Researcher: The target is a bacterial DUF1257 domain-containing protein, and the binder is an antibody Fv.

Target sequence: MSHIVRARVAVAYTDLELLKQALSGLGNVYQNEKLYRIGFGLTSERYELVLIDARNTENRLGFNLENGVYNMFVEDYGSSGVWTRDVSGKIADRYLAHHYAKQLKAENYNVSIVSQGDGTLEVIAEEVVW

Starting design: VH: QVQLQESGPGLVKPSETLSLTCTVSGFSVTDYDLHWVRQAPGKGLEWLGVIESDGDTTYNTPFTSRLTISVDTSKNQFSLKLSSVTAADTAVYYCARADGRLSEHWGQGTLVTVSS VL: EIVLTQSPDFQSVTPKEKVTITCRASQSVGENLHWYQQKPDQSPKLLIKHASESESGIPSRFSGSGSGTDFTLTINSLEAEDAATYYCQQDYTDPVTFGQGTKLEIK

A model of the two together, with the target as the first chain:
Amino acid sequence: MSHIVRARVAVAYTDLELLKQALSGLGNVYQNEKLYRIGFGLTSERYELVLIDARNTENRLGFNLENGVYNMFVEDYGSSGVWTRDVSGKIADRYLAHHYAKQLKAENYNVSIVSQGDGTLEVIAEEVVW
Amino acid sequence: QVQLQESGPGLVKPSETLSLTCTVSGFSVTDYDLHWVRQAPGKGLEWLGVIESDGDTTYNTPFTSRLTISVDTSKNQFSLKLSSVTAADTAVYYCARADGRLSEHWGQGTLVTVSS
Amino acid sequence: EIVLTQSPDFQSVTPKEKVTITCRASQSVGENLHWYQQKPDQSPKLLIKHASESESGIPSRFSGSGSGTDFTLTINSLEAEDAATYYCQQDYTDPVTFGQGTKLEIK
């Protein structure tokens, strides 16, 4: 039976702006939006932050803040489950890339983030010369 | 072919209720998110609210106490009622069909004037 | 509420020239920024969705770019029929908001 489950994730998502940046480019990002249950349609519950697949609006994942951490909620049934597994790994890697970029900027580096075309990112930093 | 058309009185007296109907064709009102947007003469666009395909409504903050958006599935129509109108509610009113909050199809608009 | 600020408010332009219109959001909207064209006495028409995706039937001279807070609509070779008011719109969070509009006129 299809239902929304809490996903296990490799990264503790604690910073909302970094999470929003990590989601950008993987789909469309919405605040306070519903998820989709295969076979049942849109959920009655809304989630604080939701990523929707641009190619298939039935592919969604959501986040709610609980005890200082944004927990991920997903449909893992059928084709949505395939999309969920692929995207979840990319979110974690992208979050860490933005996190490192933020740290380097605070340490006075000129930082750029380069998309690799497959949803992965590269952080390029150059120390600011006085 | 997707079409939307607003209808209703063009003149409404202050303190009364503005009532508009959007008649649609080429789709069912139960399959899409349906919006009302208005534009005061010479001004920009102002979102009023939405009724989602599942029946949920969301209204823009200034209108939460005065606005009702509803669907009549038997007539394939949706409607707007705005109570206690003033001259500030004079505008062209548009209905629109959306996927979520992105309005891809708009009606022609109808001018409603609030005047004594 | 997310405020969208467009620039410029008004621009008079020569046909065939490149036109750039900007939209700045008061907070990040990701790529949930859309562009509409409204000709006099007409309803708005969707041009660009999700920052950079052209709507079906839109001339290729229209393009969009940006993410987060800073967005641009570009008309690469202006045509006389492009005289209109252009609006950006966000749907990242309710309420849906629009920019104040940019009016383009032909010299």

How does this design sit on the target?

Modeller: All the structures and effects here come from computation, with nothing measured experimentally. H: and L: mark the binder's heavy and light chains, each numbered sequentially, and residues without a prefix belong to the target.

The light chain lies along a target strand. In CDR-L3, L:Tyr92 rests against Val29, Tyr30, Gln31 and Leu49 and forms a backbone-to-backbone hydrogen bond with Gln31, while L:Thr93 touches and hydrogen-bonds to Gln31. L:Asn32 bonds to the Val29 backbone and leans on Tyr30, and L:His50 meets Asn28 through packing and a hydrogen bond.

In CDR-H2, H:Glu52, H:Asp54 and H:Asp56 form salt bridges with Lys34, and H:Glu52 and H:Asp56 also pair with Arg46. H:Arg101 in CDR-H3 sits near the like charge of Arg46.

Researcher: What does L:Tyr92Ala do?

Modeller: It is predicted to be damaging. Alanine removes the ring that covers the strand and Leu49, and the design has no reliable pose. The backbone bond to Gln31 remains chemically possible, so the missing side-chain packing is the likely cause.

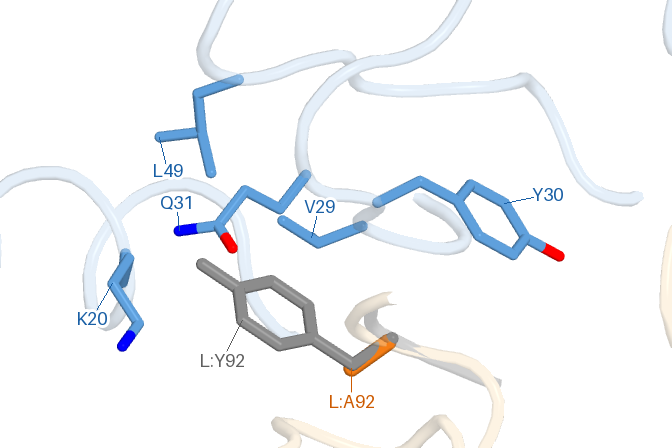
L:Tyr92Ala laid onto the earlier pose, with the old side chain gray, the new one orange, and target Lys20, Val29, Tyr30, Gln31 and Leu49 blue. Throughout, dashed lines are the polar contacts of just the one model drawn; the description keeps to bonds found in a majority of the models.

Researcher: What about L:Asp94Thr, in the same loop?

Modeller: That is a predicted gain, and this design becomes the parent sequence, the one to beat. Neither side chain holds a steady contact with the target. Elsewhere, H:Arg101 gains hydrogen bonds to the backbone of target Gln31 and Asn32 and a salt bridge with Glu33, while L:Asn32 stops leaning on Tyr30. Removing the negative charge may free the arginine to engage the target.

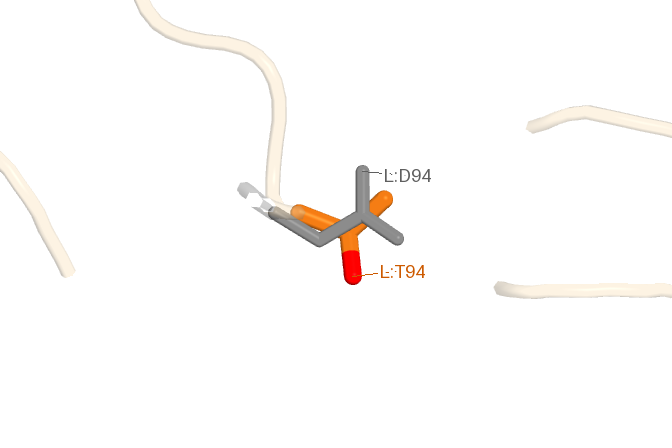
L:Asp94Thr, with no target residue near enough to be drawn.

Researcher: And L:Thr93Val next door?

Modeller: The calculation strongly disfavors it. Threonine both touches Gln31 and hydrogen-bonds to it, whereas the valine design cannot be placed with confidence. Valine has nearly the same shape but carries a methyl in place of the hydroxyl, which suggests that the hydrogen bond matters.

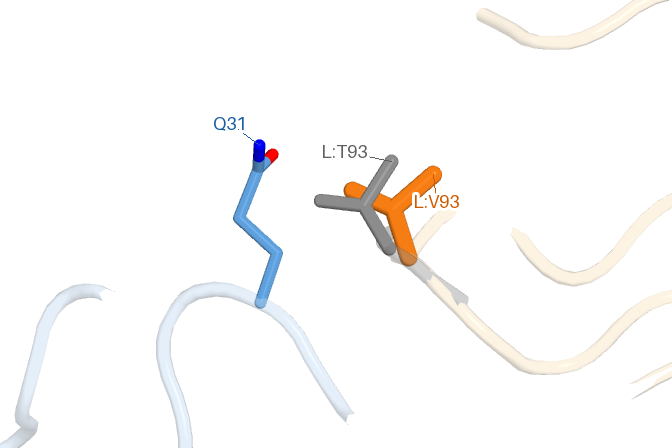
L:Thr93Val beside target Gln31.

Researcher: How does L:Tyr92Asn fare?

Modeller: It gives a large predicted loss. In the parent sequence, the tyrosine keeps its earlier contacts and also touches and hydrogen-bonds to Lys20, in a target helix. No dependable pose emerges with asparagine, which can hydrogen-bond but is probably too short to span this surface.

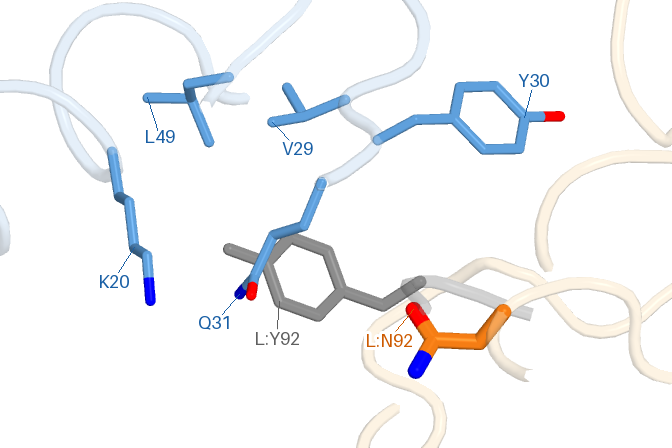
L:Tyr92Asn with target Lys20, Val29, Tyr30, Gln31 and Leu49.

Researcher: What happens with H:Asp99Gly in CDR-H3?

Modeller: It is predicted to be very damaging. The aspartate only grazes Thr57, yet with glycine the binder's placement is uncertain. Target contacts don't explain this, though glycine's flexibility might unsettle the loop carrying H:Arg101.

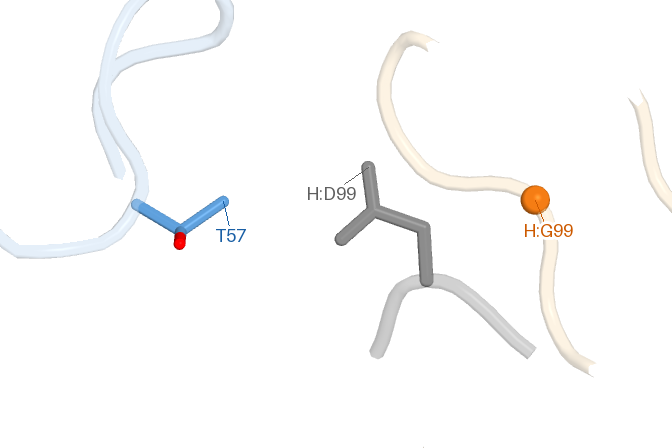
H:Asp99Gly laid onto the earlier pose, near target Thr57.

Researcher: And L:Asn32Tyr in CDR-L1?

Modeller: That change is strongly disfavored. The asparagine hydrogen-bonds to the backbone of Val29, and the tyrosine design finds no convincing pose. A small amide suits an exposed strand backbone, where a bulky ring may both lose the bond and crowd the interface.

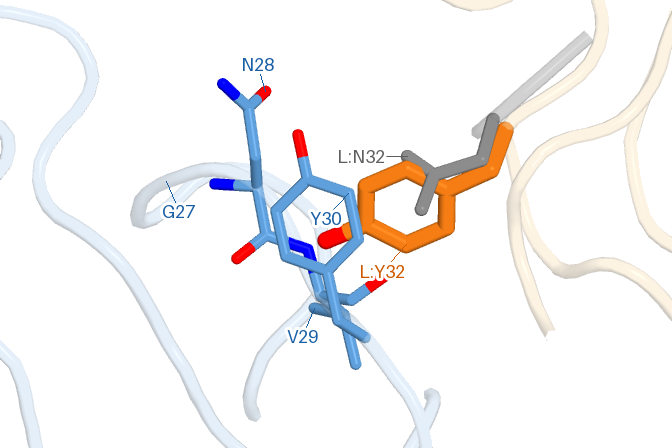
L:Asn32Tyr laid onto the earlier pose, by target Gly27, Asn28, Val29 and Tyr30.

Researcher: What does H:Arg101Tyr give?

Modeller: A large predicted loss. The arginine lies against Tyr30, bonds to the backbone of target Gln31 and Asn32, and pairs with Glu33. With tyrosine, no pose is trustworthy. A neutral residue would avoid repulsion from Arg46, but that relief apparently counts for less than the arginine's interactions.

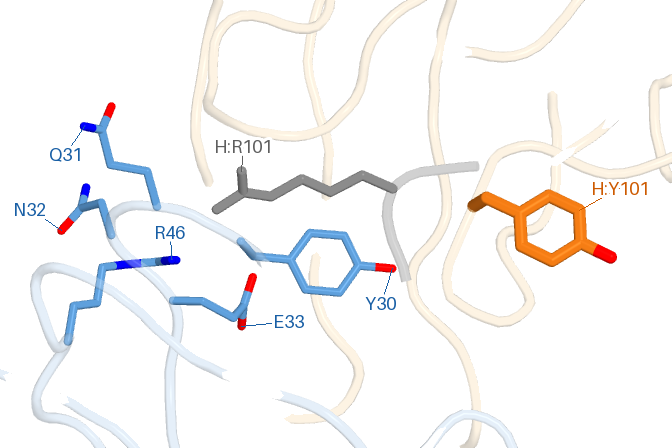
H:Arg101Tyr with target Tyr30, Gln31, Asn32, Glu33 and Arg46.

Researcher: How about L:Gly30Tyr in CDR-L1?

Modeller: It is disfavored by the calculation. Glycine has no lasting target contact, while the tyrosine reaches Lys20 and Val29. Those added contacts don't account for the loss. Perhaps accommodating such a large ring strains the loop or its neighbours.

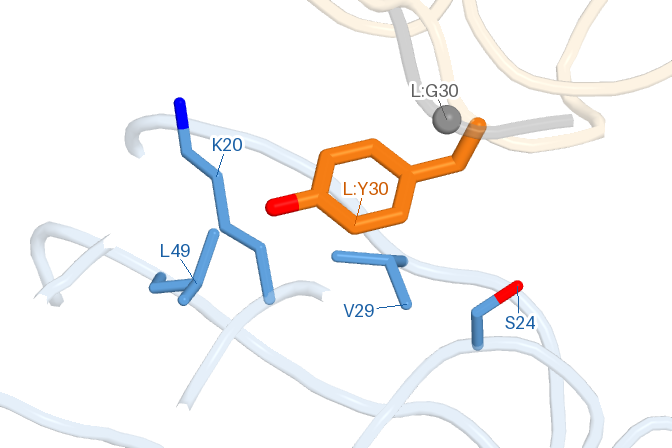
L:Gly30Tyr near target Lys20, Ser24, Val29 and Leu49.

Researcher: What is the result for L:Tyr92Gly?

Modeller: The predicted loss is large. Glycine offers nothing to replace the ring's packing from Lys20 across the strand to Leu49, and the binder has no well-defined placement. Extra flexibility may also disturb the backbone bond to Gln31.

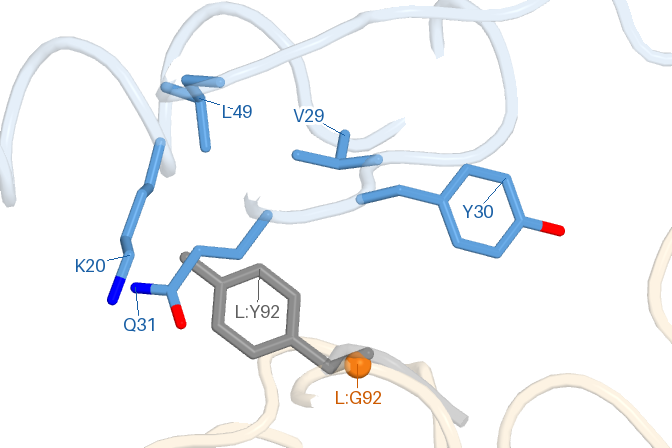
L:Tyr92Gly laid onto the earlier pose, with target Lys20, Val29, Tyr30, Gln31 and Leu49.

Researcher: And L:Tyr92Ile?

Modeller: It is predicted to be highly damaging. The tyrosine's contacts again give way to an uncertain pose, so hydrophobicity alone seems insufficient. Taken with alanine, asparagine and glycine, this points to a need for tyrosine's reach and flat aromatic face.

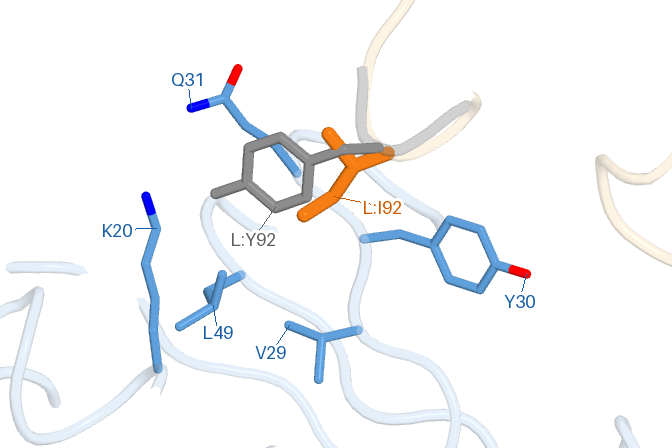
L:Tyr92Ile laid onto the earlier pose, with target Lys20, Val29, Tyr30, Gln31 and Leu49.

Researcher: What does L:Glu31Tyr do in CDR-L1?

Modeller: It is predicted to be tolerated, with no clear difference, so the parent sequence keeps glutamate. A hydrogen bond to Ser24 is exchanged for packing against that residue, and L:His50 loses its packing with Asn28. These effects may roughly cancel.

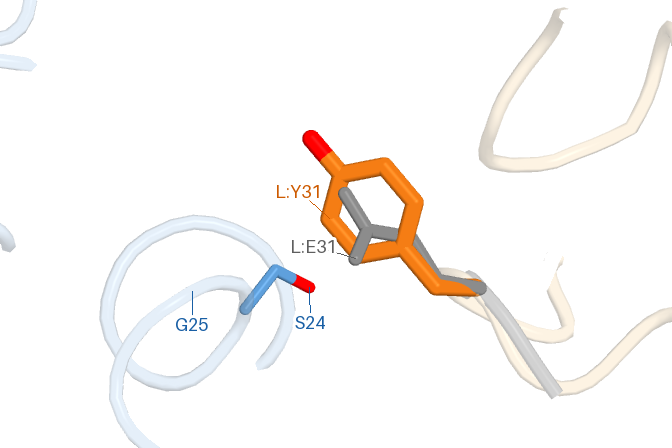
L:Glu31Tyr beside target Ser24 and Gly25.

Researcher: How does H:Arg101Asn compare with the parent sequence?

Modeller: The calculation disfavors it heavily, and the design cannot be positioned reliably. Asparagine can donate hydrogen bonds, but it has no charge to pair with Glu33 and probably cannot reach the target backbone as arginine does.

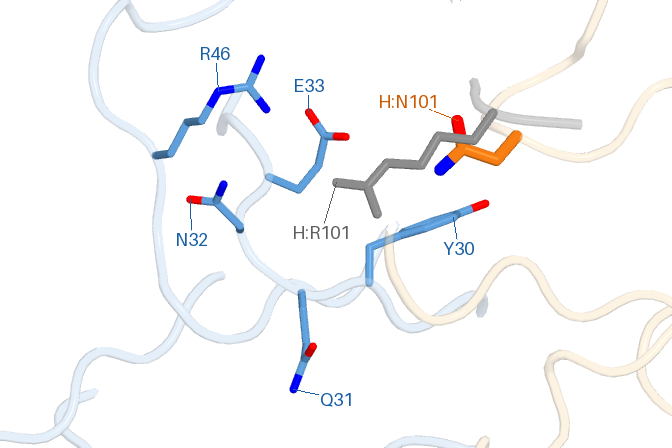
H:Arg101Asn with target Tyr30, Gln31, Asn32, Glu33 and Arg46.

Researcher: What about L:Gly30Val?

Modeller: It brings a large predicted gain and joins L:Asp94Thr in the parent sequence. Where glycine makes no steady contact, valine nestles against Lys20, Ser24 and Val29, and the backbone of L:Ser28 gains a hydrogen bond to Lys20. Since tyrosine is disfavored here, fit seems decisive: a compact branched group can cover Val29 and the hydrocarbon stem of Lys20 with less risk of crowding.

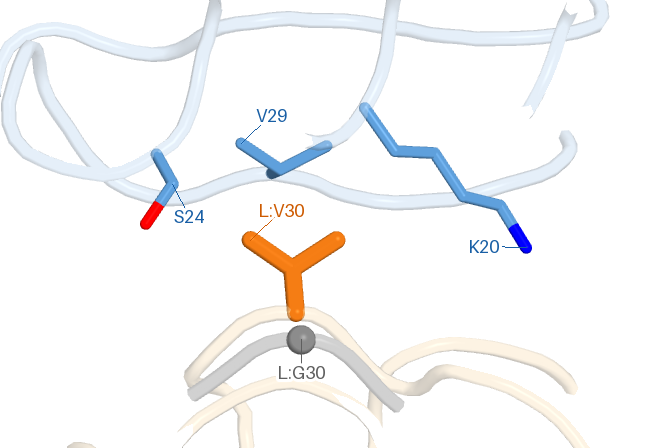
L:Gly30Val with target Lys20, Ser24 and Val29.

Researcher: And H:Ser103Ile in CDR-H3?

Modeller: That is predicted to be advantageous, and it is carried into the parent sequence. Neither serine nor isoleucine consistently touches the target, so the contacts leave the gain unexplained. Better support for the loop is one possibility.

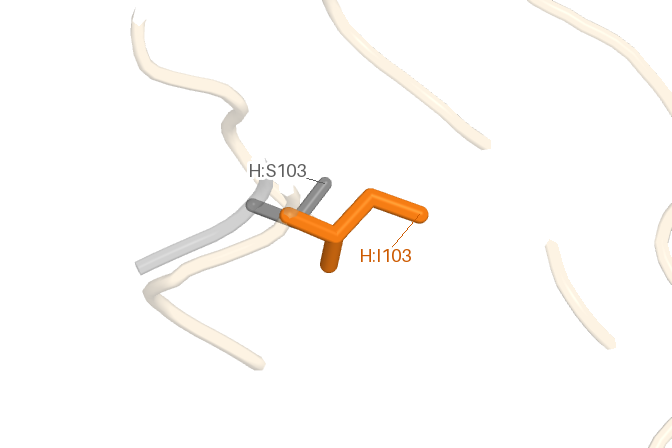
H:Ser103Ile, with no target residue near enough to be drawn.

Researcher: What happens with H:Arg101Pro?

Modeller: A large loss is predicted, so the arginine stays. Proline still touches Tyr30 and also meets Ile52, but the backbone hydrogen bonds and the Glu33 salt bridge disappear. As with tyrosine and asparagine, the likely problem is the absence of a long, positively charged donor.

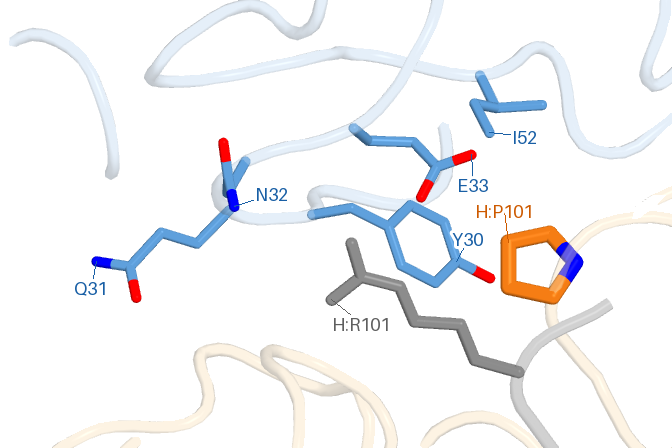
H:Arg101Pro with target Tyr30, Gln31, Asn32, Glu33 and Ile52.

Researcher: Which design comes out best overall?

Modeller: L:Asp94Thr + L:Gly30Val + H:Ser103Ile, which shows a large predicted gain over the start and has a confidently modelled interface.

Its sequence: VH: QVQLQESGPGLVKPSETLSLTCTVSGFSVTDYDLHWVRQAPGKGLEWLGVIESDGDTTYNTPFTSRLTISVDTSKNQFSLKLSSVTAADTAVYYCARADGRLIEHWGQGTLVTVSS VL: EIVLTQSPDFQSVTPKEKVTITCRASQSVVENLHWYQQKPDQSPKLLIKHASESESGIPSRFSGSGSGTDFTLTINSLEAEDAATYYCQQDYTTPVTFGQGTKLEIK

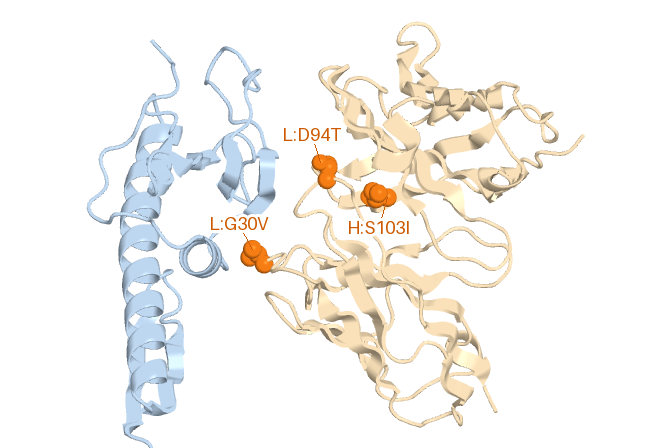
The whole final complex, with the target pale blue, the binder pale orange, and the side chains from L:Asp94Thr + L:Gly30Val + H:Ser103Ile as orange spheres.

Researcher: So what does this target want from a binder?

Modeller: The predictions favor a binder that both covers the strand from Val29 to Glu33 and hydrogen-bonds along it. That means a broad ring at L:Tyr92, a hydroxyl at L:Thr93, a small amide at L:Asn32 and a long cationic side chain at H:Arg101. Beside the strand, the patch formed by Lys20, Ser24 and Val29 suits the compact hydrophobic L:Val30. The acidic H:Glu52, H:Asp54 and H:Asp56 complement the basic Lys34 and Arg46, although no design tests their contribution.

With little or no target contact, L:Thr94, H:Ile103 and H:Asp99 are also preferred over the alternatives tried, while L:Glu31 tolerates tyrosine. The calculations argue against shrinking L:Tyr92, removing the L:Thr93 hydroxyl, giving up the charge and reach of H:Arg101, replacing H:Asp99 with glycine, or putting a bulky ring in place of L:Val30 or L:Asn32.